# Nanobody variants against a bacterial AhpC/TSA domain protein

The starting design was a 115-residue nanobody (VHH), modelled with all three CDRs against a patch of helix, strand and loop on its target, a bacterial alkyl hydroperoxide reductase subunit C/thiol specific antioxidant (AhpC/TSA) domain-containing protein. Structures and outcomes were computed rather than measured, with each swap judged by comparing predicted interfaces.

Target sequence: MRYLVAIGHKYFIIYLILPLYLIHAKEDKIFPKNIFDIDNNKVVISDLSKNKTVCLITIKSVSCPVCTEQLIRIRDRMKEFNRRNLTFLVLAPGGKDGIKELRKRTKFPFPFVQDKNLEIAKRFDLAIPPFEIMPAVILLEKDGSVRWSKPGRGPDYYSDQALSDYLDCVNWI

Starting design: QLQLVESGGGLVQAGGSMRLSCAASRNVDFPSMGWHRQAPGKQRELVAKILVDYIDYADSVKGRFTISRDNTKNTVYLQMNSLKVEDTAVYYCAAQPTIGIPPYWGQGTQVTVSS

Computed backbone of the complex, before any changes:
């Protein structure tokens, strides 16, 4: 008699846990582990983060003039960002040829990752289907999770300016 | 297939000067080019590099060594003045097509500074 009740109780617990487990398995905002840049080099956030903090820059499109100017501003301040132990990674939509042209035009020396189907942008809730990504600046933890982010642009800020303001604030301490 | 071809090196007396050159076999834009060295029994160490707009030197060579590049030929140079016996090492050219990705290395050239 007791064994039948005990077995039923164990199955009841399993049923309650299983639905909760499936709900909790939603995608986290984490940069994927098996990614290659547009030159087919493997991009591993933990390797890039060994002595640096990785700053992920998402761009709207390869033809966006504001995105081009942002990359150029960051490049021109590279010595300052390096002193603050930052490195960069670009996430761009569209075809590889357009992304290579953007890289050539900006001379931005950090890796470019193609997000052809917006799969990475979707992880960060930055996809603008069918072909664009919300511009953002994101500081990544070693495991690829978000430490800090500033999506979009507003009347009082650009994403790279917001990064600079954040870094100045934490350094003030 | 990209190759880095080093030239220069050899024997020089302490206090002397020597110039190393490194040319890439293909016309590829490298945001970072530079020199490392490895003395016998020691780990490879940075000597100097050019990264886009700025130059970084090891403290041990500041004021004595000068790095420069010719972007039209994808060539980097290391001018070594006031050489010391402790500058004796194999000197390796390094070039990165993208920062954060492992560099391409040359085969190395021996520099020997005699007292």
């Amino acid at each position: 008699m007791r064994y039948l009740v005990a077995i039923g109780h164990k199955y009841f617990i399993i049923y309650l846990i299983l639905p909760l487990y499936l709900i909790h398995a939603k995608e986290d905002k984490i940069f994927p582990k098996n990614i290659f840049d547009i030159d087919n080099n493997k991009v591993v956030i933990s390797d890039l983060s060994k002595n640096k903090t990785v700053c992920l820059i998402t761009i709207k499109s390869v033809s966006c003039p504001v995105c081009t100017e942002q990359l150029i501003r960051i490049r021109d301040r590279m010595k300052e960002f390096n002193r603050r132990n930052l490195t960069f990674l670009v996430l761009a939509p569209g075809g590889k040829d357009g992304i290579k042209e953007l890289r050539k035009r900006t001379k931005f020396p950090f890796p470019f990752v193609q997000d052809k189907n917006l799969e990475i942008a979707k992880r960060f809730d930055l996809a603008i289907p069918p072909f664009e990504i919300m511009p953002a600046v994101i500081l990544l933890e070693k495991d690829g999770s978000v430490r800090w982010s500033k999506p979009g642009r507003g009347p009082d800020y650009y994403s790279d300016q917001a990064l600079s303001d954040y870094l100045d604030c934490v350094n003030w301490i | 297939q990209l190759q880095l071809v080093e030239s220069g090196g050899g024997l020089v007396q302490a206090g002397g000067s020597m110039r190393l050159s490194c040319a890439a076999s293909r016309n590829v834009d490298f945001p970072s080019m530079g020199w490392h060295r490895q003395a016998p029994g020691k780990q490879r160490e940075l000597v100097a590099k050019i990264l886009v707009d700025y130059i970084d030197y090891a403290d041990s060579v500041k004021g004595r060594f000068t790095i420069s590049r010719d972007n039209t030929k994808n060539t980097v140079y290391l001018q070594m003045n006031s050489l010391k016996v402790e500058d004796t090492a194999v000197y390796y050219c390094a070039a990165q097509p993208t920062i954060g990705i492992p560099p391409y290395w040359g085969q190395g050239t021996q520099v020997t500074v005699s007292s």

Numbering is sequential along each chain and follows no antibody scheme. Binder P31 in CDR1 rested on target P109. In CDR2, V52 lay against target R75, M78 and P109, D53 sat near the like-charged target D76, and Y54 leaned on target K79. In CDR3, T98, I99 and I101 covered target P109, F110, P111 and N41, and I99 formed a main-chain hydrogen bond with P109. Each mutant was made from, and compared with, the best design so far, called the reference.

1. P31M replaced the CDR1 proline that rested on target P109. The mutant was predicted to bind worse than the starting design, which remained the reference. It could not be placed reliably on the target. Methionine is longer and more flexible than proline, and may have loosened a compact contact between the rings.

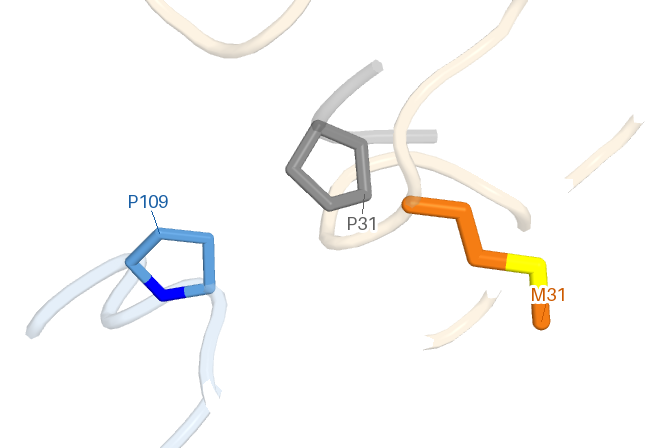
Close-up of P31M beside target P109, with the old side chain in gray, the new one in orange and the target in blue. Only one of the repeated predictions is pictured each time, with dashes for its possible hydrogen bonds; the text goes by what most predictions agree on, which may be fewer bonds.

2. P31F put an aromatic ring in place of the same proline, opposite target P109. This mutant scored below the reference and was dropped. Its position on the target was uncertain, but the result suggests that added hydrophobic surface did not make up for proline's small size or its restraint on the backbone.

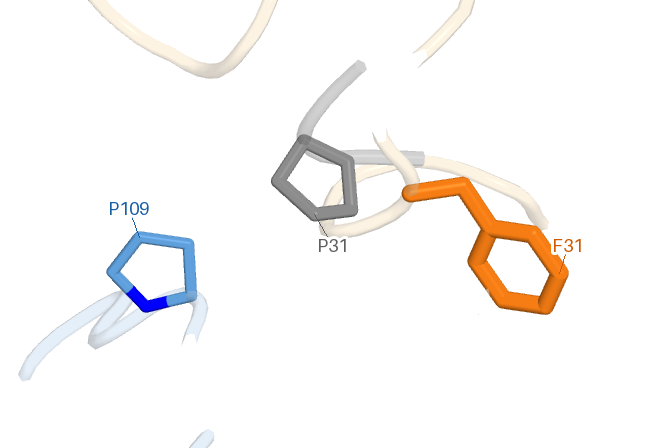
The P31F swap, shown with target P109.

3. T98D exchanged the CDR3 threonine, which lay against target F110 and P111, for aspartate. The swap was predicted to be deleterious and was not kept. No dependable binding mode emerged. A carboxylate is costly to strip of water, and these nonpolar target residues probably offered little in return.

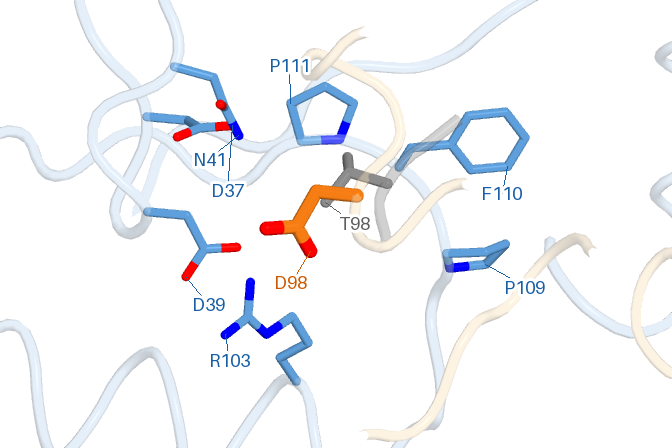
T98D laid onto the earlier design's pose, among target residues including D37, D39, F110 and P111.

4. I99Y altered the binder residue that touched target P109 and F110 and hydrogen bonded to the P109 backbone. The mutant was a poorer predicted binder, so isoleucine stayed. The modelled complex was too uncertain to show new contacts, though a tyrosine ring may have been too large for a spot where the main chains came so close.

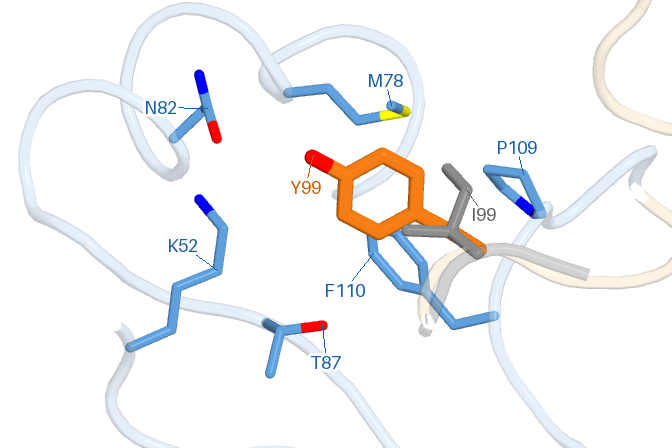
I99Y with nearby target residues, including M78, T87, P109 and F110.

5. Y54D replaced the CDR2 tyrosine that leaned on target K79. It was predicted to improve binding, and the mutant became the reference. D54 still touched K79. In CDR3, T98 traded its packing against target F110 and P111 for hydrogen bonds to the backbone of P109 and F110, while binder I101 lost contact with P111. A small acidic residue plausibly suited the neighboring lysine, but no salt bridge appeared, so size may have mattered as much as charge.

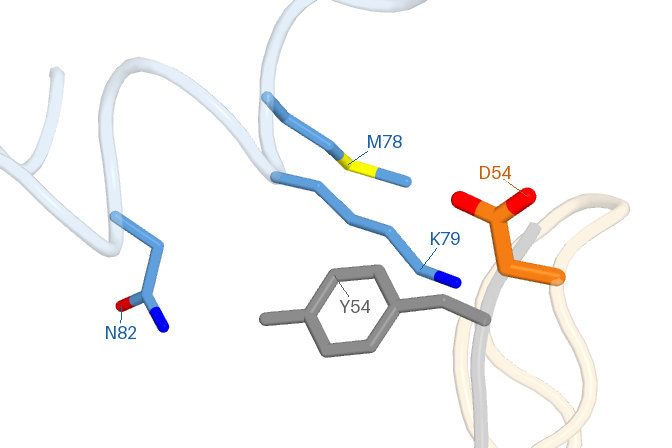
Y54D next to target M78, K79 and N82.

6. T98D was made on the new reference, where the threonine hydrogen bonded to the backbone of target P109 and F110. The mutant was predicted to bind far worse and was discarded. It had no trustworthy placement. Charged aspartate cannot donate a side-chain hydrogen bond, and it may also have been repelled by target D37 nearby.

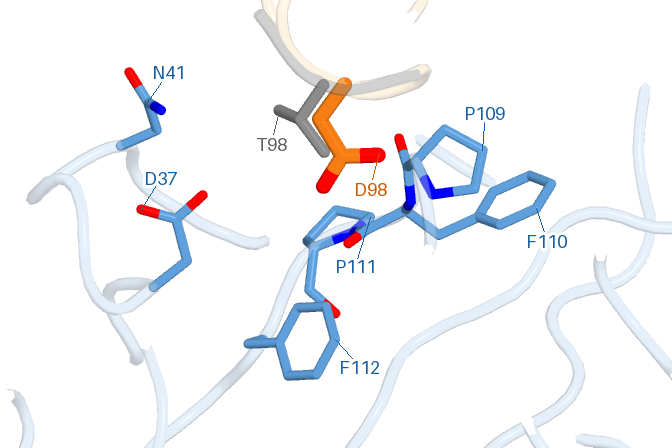
T98D superimposed on the earlier design's pose, with target D37, N41 and P109 through F112.

7. D54Q put a neutral amide in place of the aspartate touching target K79. The swap was predicted to be neutral, and the reference kept D54. Glutamine maintained the lysine contact, and binder T98 regained its packing against target P111. A negative charge therefore seemed unnecessary at binder position 54, where an uncharged polar residue served about as well.

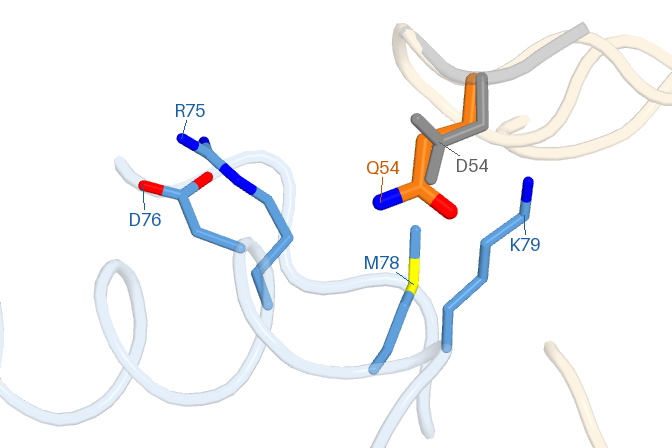
D54Q alongside target R75, D76, M78 and K79.

8. P31L introduced a branched aliphatic side chain where the binder's proline met target P109. It was predicted to impair binding severely, and proline was retained. No reliable complex was obtained. Like methionine and phenylalanine, leucine adds bulk and frees the backbone, and either change could have disturbed CDR1.

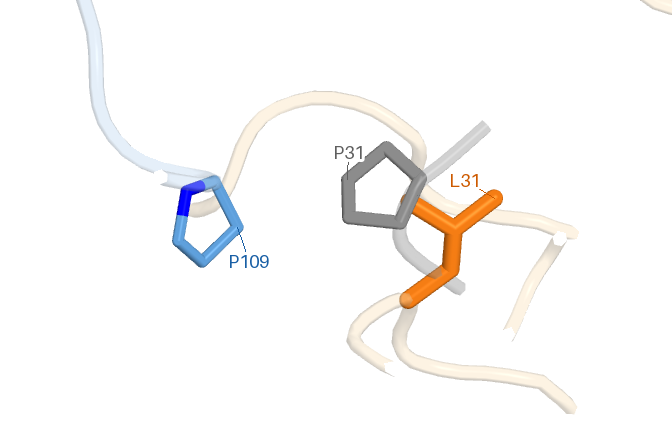
P31L and the neighboring target residue P109.

9. D54R reversed the charge of the binder residue in contact with target K79. The mutant scored far below the reference and was set aside. Its binding mode could not be established. Repulsion is a likely cause, since the long, positive arginine would have faced a helical surface carrying target K79 and R75.

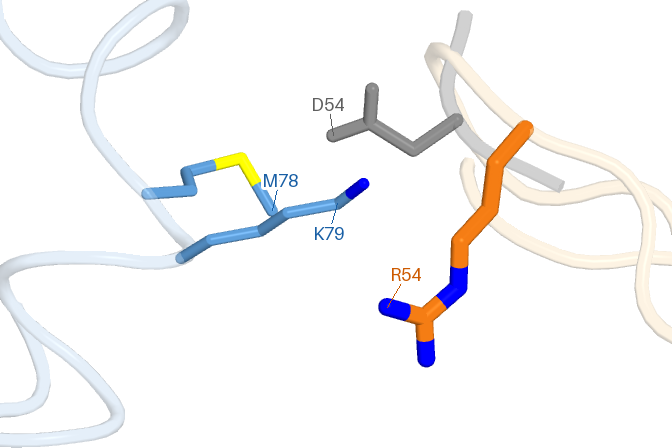
D54R shown with target M78 and K79.

10. D29N removed the charge from a CDR1 aspartate that only grazed target K104. Predicted binding was essentially unchanged, and the swap was not carried forward. N29 made no consistent contact with the target, which suggests that this position lay at the rim and contributed little.

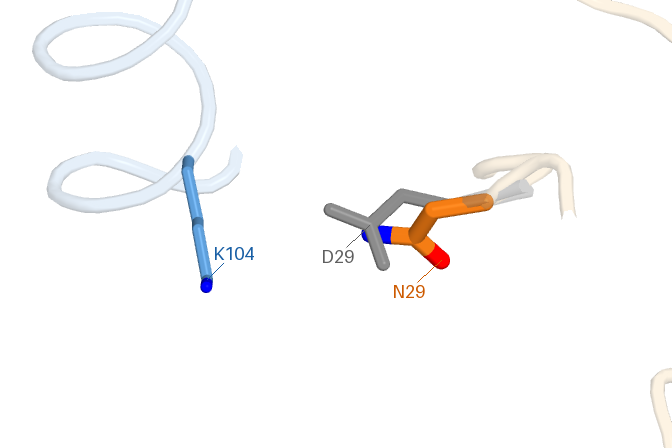
The D29N swap, with target K104 drawn.

11. I99V shortened by one carbon the CDR3 side chain that sat against target P109 and F110. The swap was predicted to be beneficial and joined Y54D in the reference. V99 kept the same packing partners and the main-chain hydrogen bond to P109, so the contacts alone did not explain the gain. Valine may have fitted a tight space more easily while preserving the beta branching that favors an extended backbone.

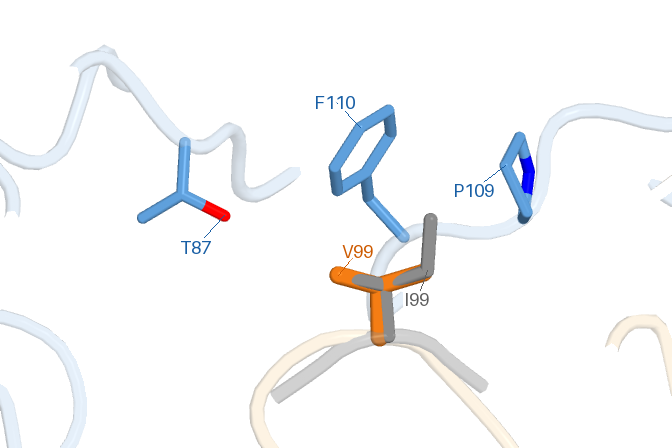
I99V beside target T87, P109 and F110.

12. I101L moved the branch point of the CDR3 side chain that touched target N41. This mutant scored about level with the reference, which retained I101. Leucine also lay against N41, while binder T98 gained packing against target F110 and lost its hydrogen bond to P109. Binder position 101 appeared to accept either aliphatic shape.

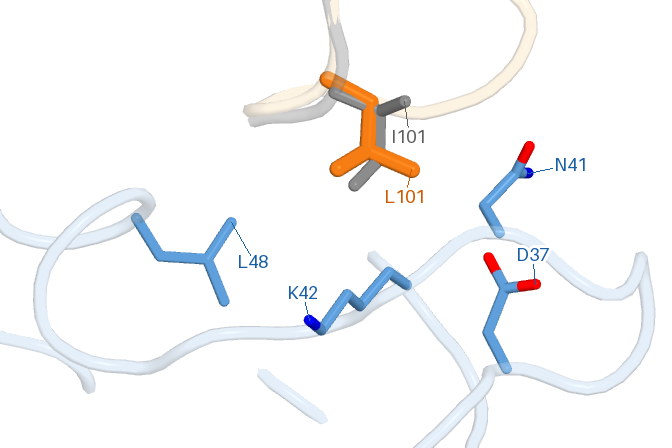
I101L among target D37, N41, K42 and L48.

13. T98F placed a large aromatic group where the threonine hydrogen bonded to the backbone of target P109 and F110. The result was a poorer predicted binder, and the reference stood. F98 spread across target D37, N41, V43, F110 and P111, but the threonine's hydrogen bonds were gone and binder I101 no longer reached N41. The ring may have won its wider footprint by crowding the rest of CDR3.

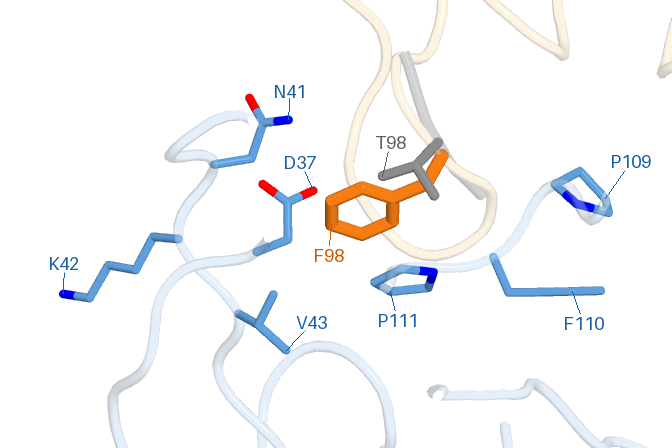
T98F with surrounding target residues, including D37, N41, V43, F110 and P111.

14. V99L lengthened the binder side chain lying against target P109 and F110 and moved its branch outward. It was predicted to be strongly deleterious, so valine stayed. L99 kept that packing and the main-chain hydrogen bond. Binder D54 even gained a salt bridge to target K79, while binder T98 lost its bond to P109 and picked up packing against F110. These shifts did not account for so large a drop. Because isoleucine had been tolerated, the loss of beta branching is a plausible cause.

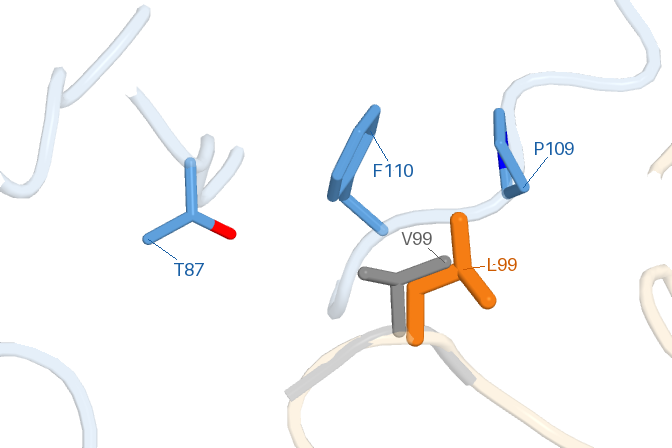
V99L next to target T87, P109 and F110.

15. V99F substituted an aromatic ring for the same valine, which touched target P109 and F110. The mutant was predicted to bind much worse and was not kept. As with tyrosine at this position, no convincing placement was found, consistent with a site that had little room for a ring.

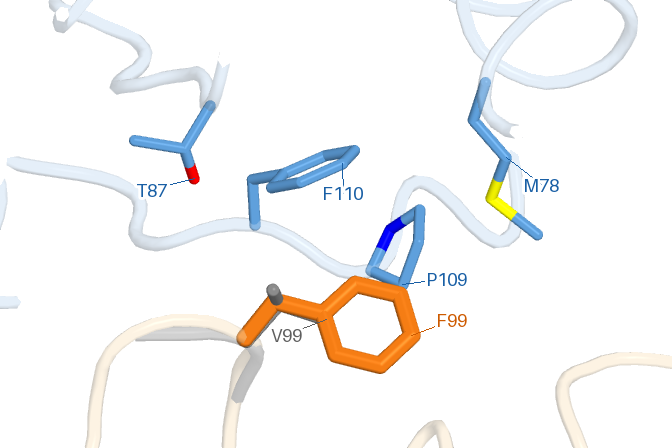
V99F shown with target M78, T87, P109 and F110.

16. T98A trimmed to a methyl group the binder side chain that hydrogen bonded to the backbone of target P109 and F110. The mutant scored far above the reference and replaced it. A98 nestled against target F110 and P111, binder P97 came into contact with target N41, and binder I101 regained P111. A small nonpolar residue probably let CDR3 settle more closely as a whole, which may have outweighed the lost hydrogen bonds. That reading also fits the poorer predictions for charged aspartate and bulky phenylalanine.

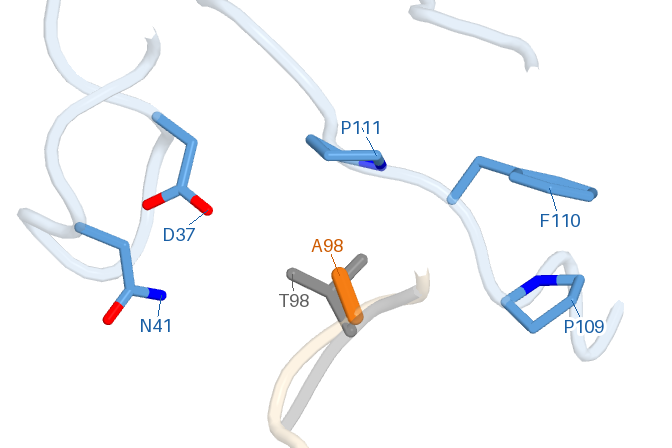
T98A among target D37, N41, P109, F110 and P111.

The best design overall carried Y54D, T98A and I99V. It was a far better predicted binder than the starting design, and its interface was modelled with confidence.

Final design: QLQLVESGGGLVQAGGSMRLSCAASRNVDFPSMGWHRQAPGKQRELVAKILVDDIDYADSVKGRFTISRDNTKNTVYLQMNSLKVEDTAVYYCAAQPAVGIPPYWGQGTQVTVSS

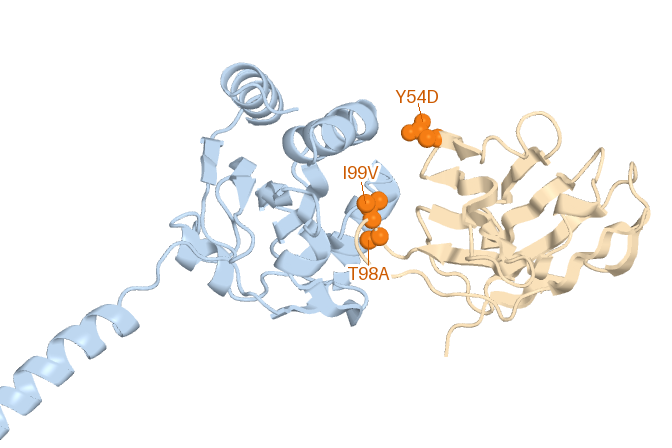
The whole final complex, with the target in pale blue, the binder in pale orange and the side chains changed by Y54D, T98A and I99V as orange spheres.

In the final model, the interface centered on the target loop of P109, F110 and P111. Binder A98, V99 and I101 covered that loop, with the V99 backbone bonded to P109, and binder P97 and I101 reached target N41. Binder P31 and V52 also met P109. CDR2 extended the contact, with L51 on target M78, V52 on M78 and K107, and D54 on K79. Binder L51, V52 and P97 were never varied, so their preferences remained untested.

For this target, the predictions favored compact nonpolar binder residues against the loop: proline at 31, alanine at 98 and the small, beta-branched valine at 99. They favored aspartate or glutamine at 54, opposite target K79, accepted isoleucine or leucine at 101, and were indifferent to removing the charge at 29. They argued against large hydrophobic replacements at 31, a positive charge at 54, an acidic or aromatic residue at 98, and leucine or an aromatic ring at 99. A close fit to the target loop appeared to matter more than larger side chains or extra polar bonds.